Scientist: The target is an FHA domain-containing protein from Nocardia.

Target sequence: MRPVLDRAVGALILENGTAYPLDRPYVIGRGPQADDAVRAATAAPIVIQRDRHVSRVHAYVSVDDGKVFVRDATATSGTFIAPPGTDQWTRITTSPTELRPGWSVRISDRVLTYRPDDHPTP

Starting minibinder sequence: QDYSGIEELFFDYALIQPDPYGNEVFFIQLYYIKDGKVYMAAITIDLETGKVDIFDFEDPEGLPQ

Predicted structure:
Amino acid sequence: MRPVLDRAVGALILENGTAYPLDRPYVIGRGPQADDAVRAATAAPIVIQRDRHVSRVHAYVSVDDGKVFVRDATATSGTFIAPPGTDQWTRITTSPTELRPGWSVRISDRVLTYRPDDHPTP
Amino acid sequence: QDYSGIEELFFDYALIQPDPYGNEVFFIQLYYIKDGKVYMAAITIDLETGKVDIFDFEDPEGLPQ
Repeated sequence: MRPVLDRAVGALILENGTAYPLDRPYVIGRGPQADDAVRAATAAPIVIQRDRHVSRVHAYVSVDDGKVFVRDATATSGTFIAPPGTDQWTRITTSPTELRPGWSVRISDRVLTYRPDDHPTP
Repeated sequence: QDYSGIEELFFDYALIQPDPYGNEVFFIQLYYIKDGKVYMAAITIDLETGKVDIFDFEDPEGLPQ
């Protein structure tokens, strides 16, 4: 049984429209099955296909107290975030950084955007 | 890419997921060794049309543990 939150604060939306509900932690990479949390089913994978510049384990996503956090997994090409409606990418570190509603995370040339729930629980 | 002479092949995982247009694809990731080098191969099969696409490259991270 995978640990999940009671309800999602929203979803990460990949550019192709794939939605990842933010009711669980994620590992992002071209081979996230290499990460122990994915092997143990305590995090779900987000696979970035067909990009040599994406590390196997590239970034982690977690949800804590209704907030979404992202951290770099020492990825060679780095992990970046930007506010909505901008291309002003800021490189993040291995320490958790809050991803605010509407913000995006970039892994190589691939972008995931935090779409909040229509009726988020306070 | 020439796939003759593959020395070893290691399955990683497979899954079904939608492409951007909602079509389901069967995605297969594996590793192979050729000429002493490790490659990662990502294979997709469009489940509606059967079209196969292969994307691979020499993997600088080597074989997964």

Colleague: All the structures and binding outcomes here are computed predictions, and none is measured in an assay.

Scientist: The first trial is Y13F, on the binder's first strand. What happens?

Colleague: Predicted affinity rises sharply, and this variant becomes the working design. Tyrosine and phenylalanine both rest against target Q33 and V47, so the contacts alone don't explain the gain. The mutation removes only a hydroxyl, which suggests that this spot suits an aromatic ring without a polar tip.

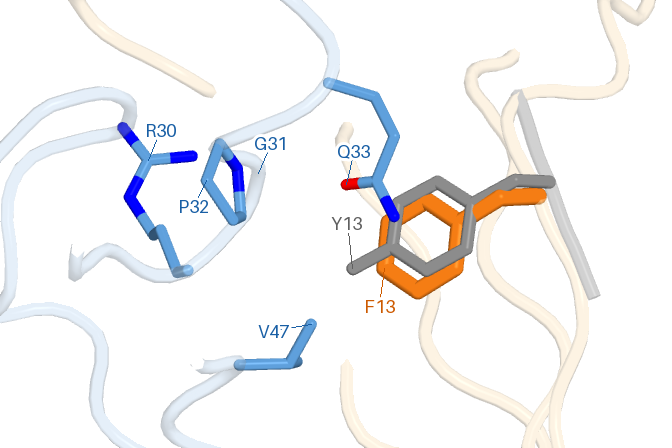
Binder Y13F near target Q33 and V47, with the old side chain in gray, the new one in orange and target residues in blue. In every panel, a dashed line is a polar contact in that particular model; only those that persist from model to model count as bonds in the text.

Scientist: What about F13I at the same position?

Colleague: It is inferior by the score, so F13 stays. Isoleucine still touches target Q33 but loses V47, probably because it is shorter than the ring. New contacts elsewhere, from binder D12 to target Q33 and from binder M40 to target R30, don't make up the difference.

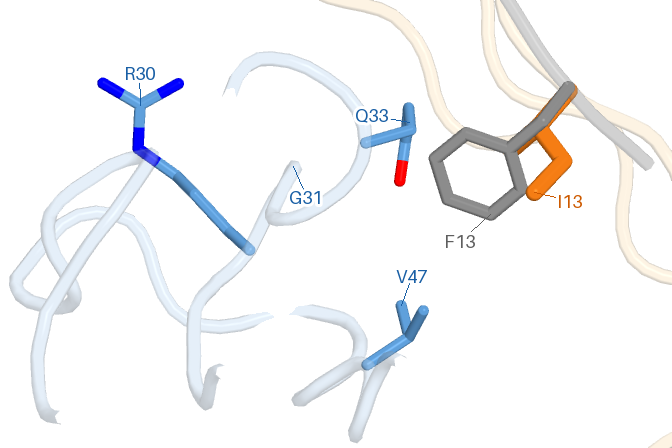
Binder F13I beside target R30, G31, Q33 and V47.

Scientist: How does Y31E fare, on the second strand?

Colleague: Predicted affinity falls steeply. Binder Y31 lies against target R56 and hydrogen-bonds to it, whereas the glutamate variant can't be placed reliably on the target. An acid might seem a natural partner for arginine, but the ring's reach and flat surface appear to matter more here.

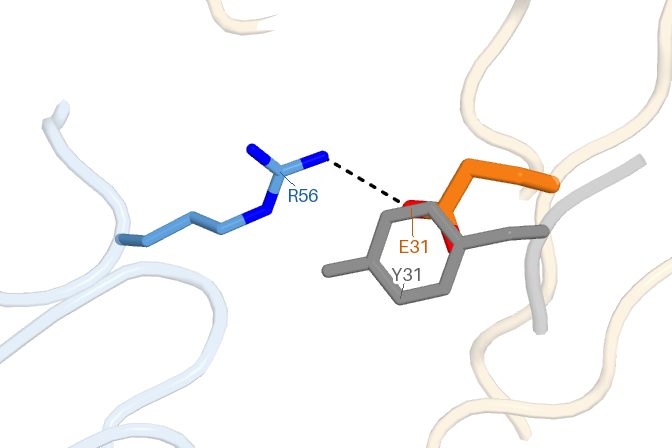
Binder Y31E with target R56.

Scientist: And Q17N, on the first strand?

Colleague: That is predicted to be very damaging. Binder Q17 hydrogen-bonds to the backbone of target V47 and leans on Q49. Asparagine, one carbon shorter, bonds to target Q49 instead. The backbone hydrogen bonds from binder P18 to target Q49 and from binder D19 to target N16 also disappear, so glutamine's length may hold this whole stretch in position.

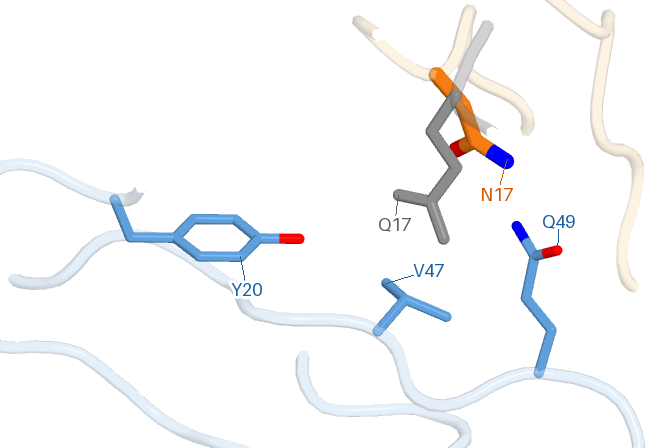
Binder Q17N among target Y20, V47 and Q49.

Scientist: What does F13V do?

Colleague: Predicted affinity falls relative to the working design. Like isoleucine, valine keeps the contact with target Q33 and gives up V47. Being hydrophobic seems insufficient when the side chain cannot span that patch.

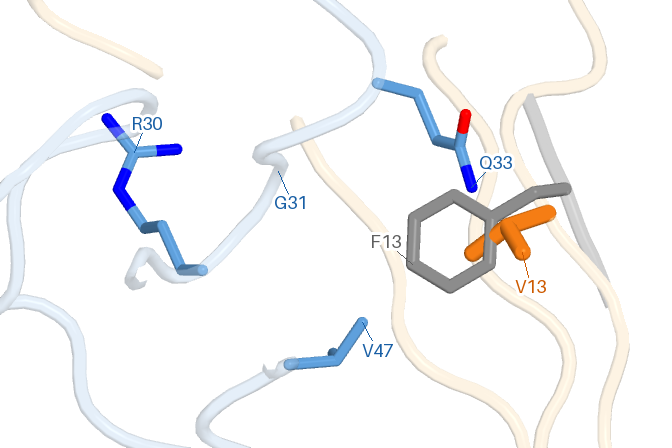
Binder F13V facing target R30, G31, Q33 and V47.

Scientist: The next trial is E61R, in the loop after the fourth strand.

Colleague: It is far inferior by the score. Binder E61 forms a salt bridge with target R30, and it also sits against R56 and hydrogen-bonds to that residue's backbone. With arginine, no dependable binding arrangement emerges. Repulsion between the new positive charge and those target arginines is a likely cause.

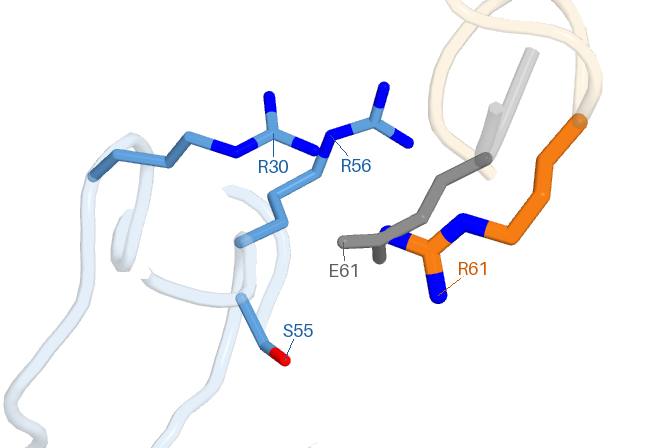
Binder E61R laid onto the earlier design's pose, near target R30, S55 and R56.

Scientist: How does F13H compare with the working design?

Colleague: Predicted affinity falls a long way. Where phenylalanine covers target Q33 and V47, histidine leaves the binder's placement uncertain. It is aromatic too, but smaller and more polar, which fits the idea that this position favors a large nonpolar ring.

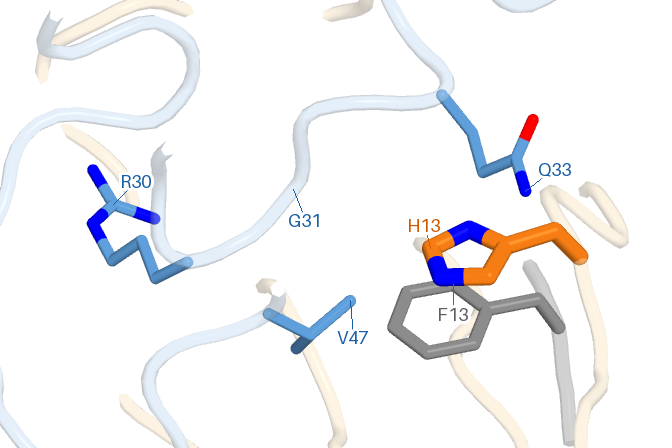
Binder F13H alongside target R30, G31, Q33 and V47.

Scientist: What comes of F57D, on the fourth strand?

Colleague: The mutation is predicted to be severely damaging. Binder F57 lies against target R30 and R52, and the aspartate variant yields no trustworthy complex. Arginines offer long carbon chains and flat charged ends for a ring to rest on, and a short acid probably can't replace that packing despite its complementary charge.

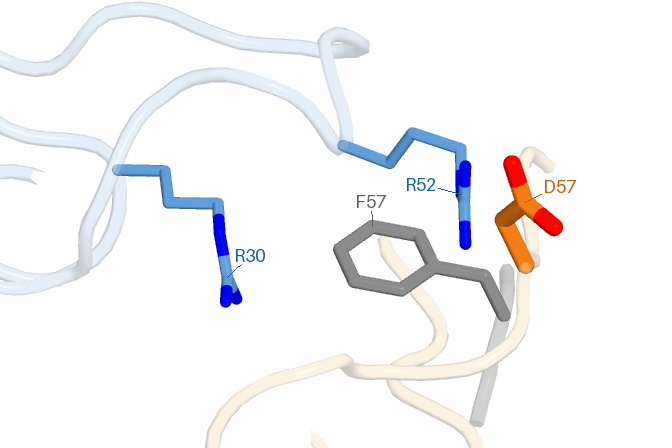
Binder F57D with target R30 and R52.

Scientist: And F13D, back on the first strand?

Colleague: By the score it is far inferior. The prediction settles on no clear way of binding, so there are no new contacts to interpret. Aspartate is both short and charged, presumably a poor substitute for the ring against target Q33 and V47.

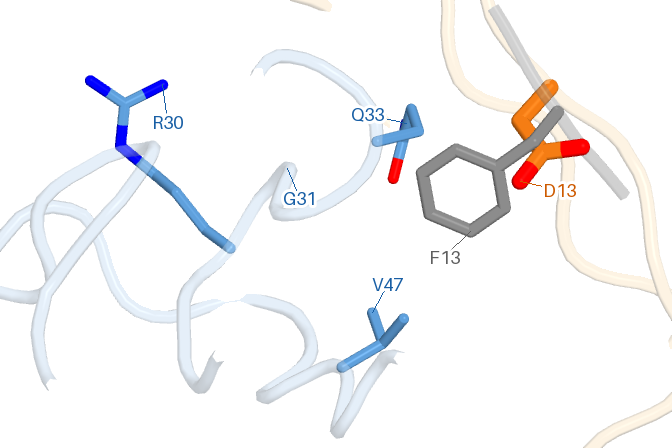
Binder F13D near target R30, G31, Q33 and V47.

Scientist: What is the result for V25Q, on the second strand?

Colleague: Predicted affinity falls sharply. Binder V25 only grazes target Q49, and glutamine makes no lasting contact with the target. The backbone hydrogen bond from binder P18 to target Q49 is lost as well. Valine favors strands, so its main job may be to support the nearby binder backbone.

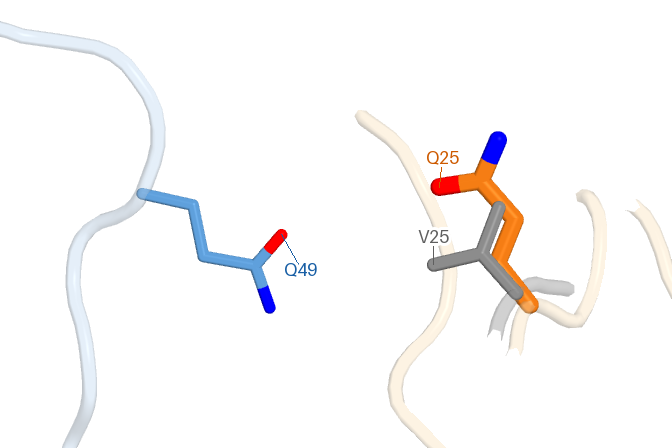
Binder V25Q beside target Q49.

Scientist: How does Q17Y turn out?

Colleague: It is predicted to be highly damaging. Glutamine reaches the backbone of target V47 while lying along Q49, but with tyrosine the binder has no convincing position. The ring may be too bulky, and it lacks the amide. Taken with the asparagine result, this suggests that both glutamine's length and its bonding group matter.

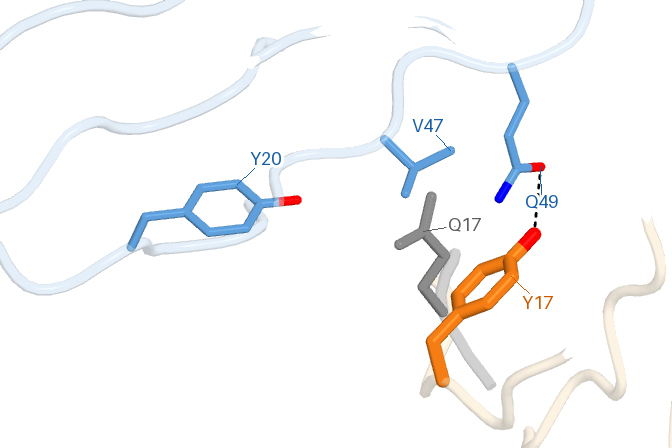
Binder Q17Y with target Y20, V47 and Q49.

Scientist: What about E58K, on the fourth strand?

Colleague: That variant is much inferior by the score. Binder E58 only brushes target R52, yet with lysine the modelled complex becomes unreliable. So faint a contact doesn't explain the loss, though reversing a charge near an arginine-rich surface could hurt at a distance.

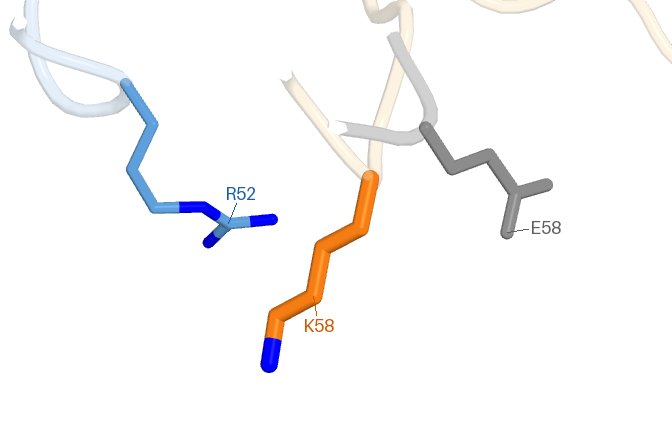
Binder E58K superimposed on the earlier design's pose, beside target R52.

Scientist: And D59H, at the neighboring loop position?

Colleague: Predicted affinity falls heavily. Binder D59 forms salt bridges with target R30 and R56, while the histidine variant finds no well-defined fit. Histidine is larger and mostly neutral, so it probably cannot hold these arginines as the aspartate does.

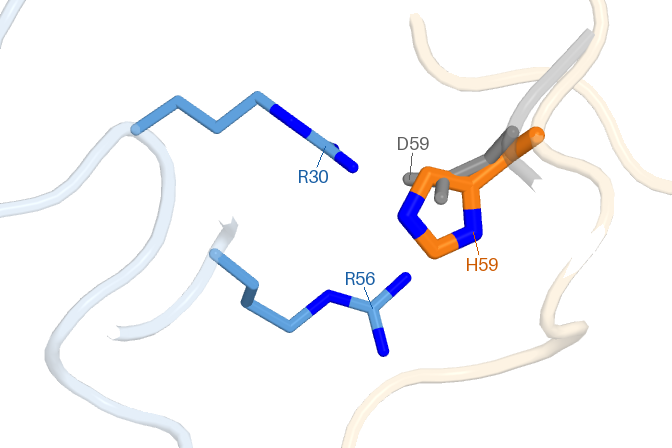
Binder D59H overlaid on the earlier design's pose, with target R30 and R56.

Scientist: The next mutation is P18Y, on the first strand. What does it do?

Colleague: It is predicted to be strongly damaging. The backbone of binder P18 hydrogen-bonds to target N16 and Q49, and with tyrosine it is unclear how the binder would sit. Proline's rigidity may shape the backbone for those bonds, or the large ring may simply not fit.

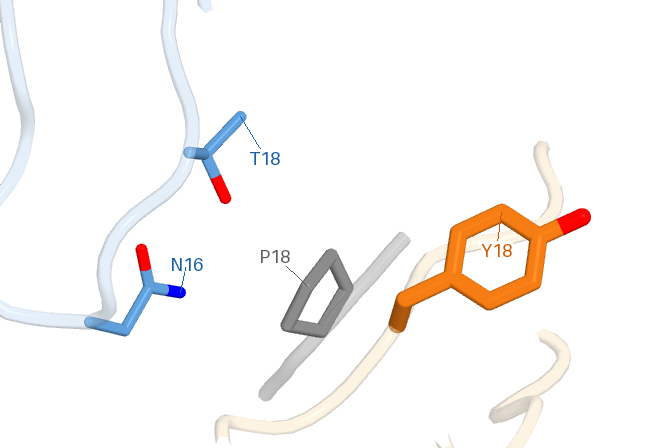
Binder P18Y laid onto the earlier design's pose, near target N16 and T18.

Scientist: How about P60L, in the loop after the fourth strand?

Colleague: It is inferior by the score. Binder P60 has just a glancing contact with target R30, and leucine has no consistent partner. The proline may help shape the loop that presents binder D59 and E61 to the target.

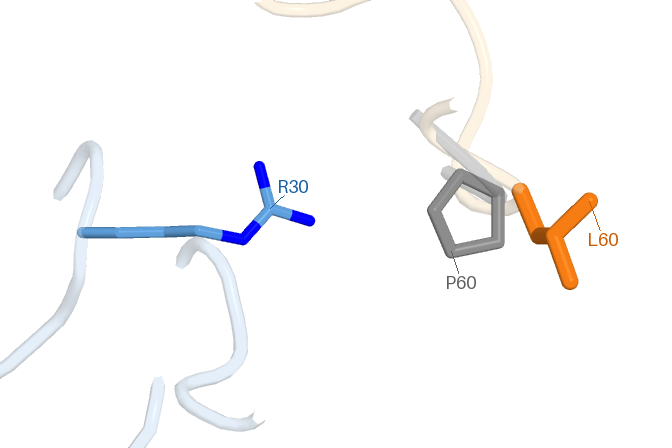
Binder P60L next to target R30.

Scientist: What happens with D59Y in that loop?

Colleague: There is a large fall in predicted affinity, so the working design still carries only Y13F. The aspartate that pairs with target R30 and R56 is gone, and the variant can't be positioned with any certainty. As with histidine, a ring seems unable to stand in for a compact negative charge.

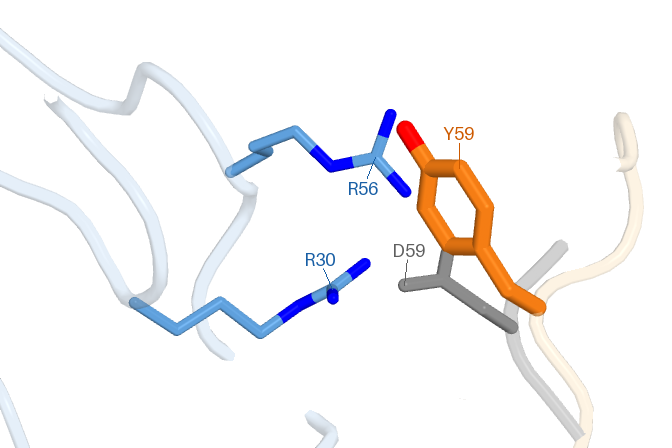
Binder D59Y superimposed on the earlier design's pose, with target R30 and R56.

Scientist: And Y21E, in the loop between the first and second strands?

Colleague: It is far superior by the score and joins Y13F in the working design. Binder Y21 has no persistent contact with the target, whereas glutamate forms a salt bridge with target R50. Binder D53 loses its own bridge to that arginine, so R50 changes partners. The new pairing may have better geometry, and the extra negative charge may suit this positive surface.

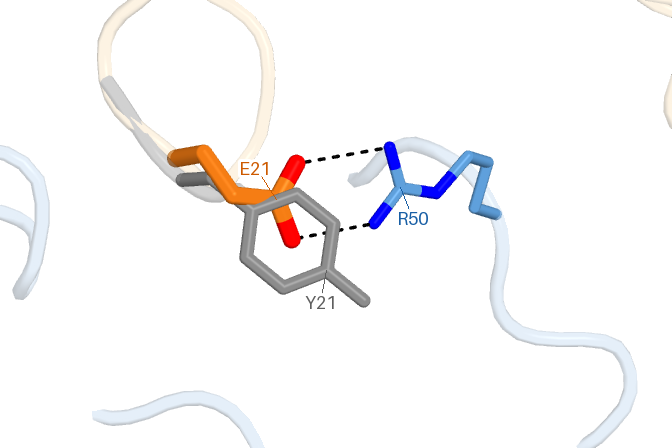
Binder Y21E beside target R50.

Scientist: What does P20L do, one residue earlier?

Colleague: Predicted affinity falls far below that of the new working design, so the proline stays. Binder P20 nestles against target Q49, R50 and R110, while leucine keeps only R110. Target R50 also switches its salt bridge from binder E21 back to D53. This suggests that proline both fills the space and aims the neighboring glutamate.

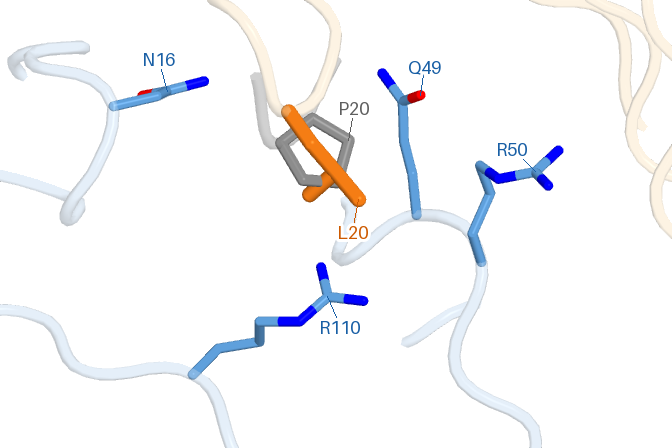
Binder P20L among target N16, Q49, R50 and R110.

Scientist: How does A42E fare, on the third strand?

Colleague: It is predicted to be advantageous and is carried forward. Binder A42 makes no stable contact with the target, but the longer glutamate lies against target Q49 and hydrogen-bonds to the backbone of R50. Further packing appears between binder F13 and target G31, binder L15 and target V47, and binder F55 and target R52. Binder E42 forms no salt bridge, so the gain may come from its reach and a snugger overall fit.

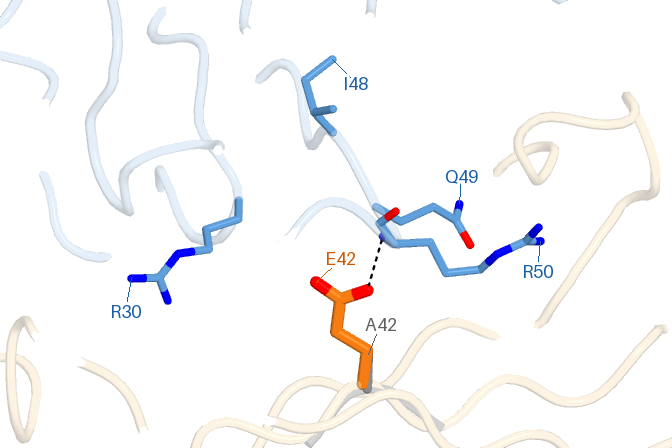
Binder A42E with target R30, I48, Q49 and R50.

Scientist: Which design ranks highest overall?

Colleague: The one combining Y13F, Y21E and A42E. Its predicted affinity is far above that of the start, and its interface is modelled with confidence.

Final sequence: QDYSGIEELFFDFALIQPDPEGNEVFFIQLYYIKDGKVYMAEITIDLETGKVDIFDFEDPEGLPQ

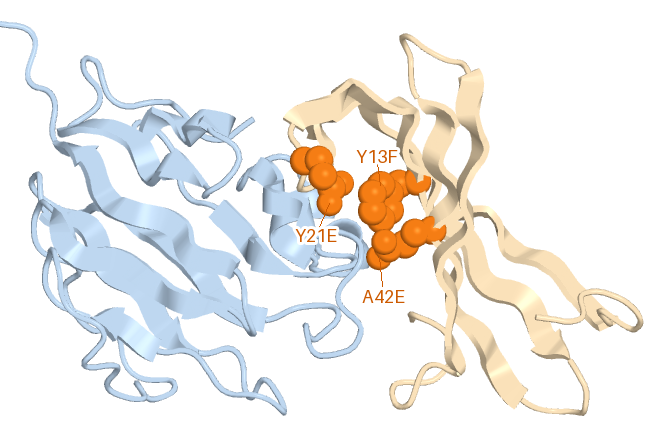
The whole final complex, with the target in pale blue, the binder in pale orange and the side chains changed by Y13F, Y21E and A42E as orange spheres.

Scientist: So what does this target want from a binder?

Colleague: The predictions favor a mix of acids and aromatic rings around its arginines. Binder D59 and E61 engage target R30 and R56, and binder E21 pairs with target R50. For packing, binder Y31 meets target R56, and binder F57 meets target R30 and R52. Binder F27 and F55 also lie against the target, though no trial tests them.

Over target Q33 and V47, phenylalanine is the best of the residues tried at binder position 13. Along target V47 to R50, the predictions favor side chains long enough to hydrogen-bond to the backbone, as binder Q17 and E42 do. They also favor keeping binder P18, P20, V25 and P60, which probably hold the contacting segments in shape.

They disfavor positive charge at binder positions 58 and 61, rings in place of D59 or Q17, and smaller or more polar residues at position 13. Negative charge is favored only in the right places: it raises predicted affinity at binder positions 21 and 42, which start without a lasting contact, and sharply lowers it in place of the packed rings of F13, Y31 and F57.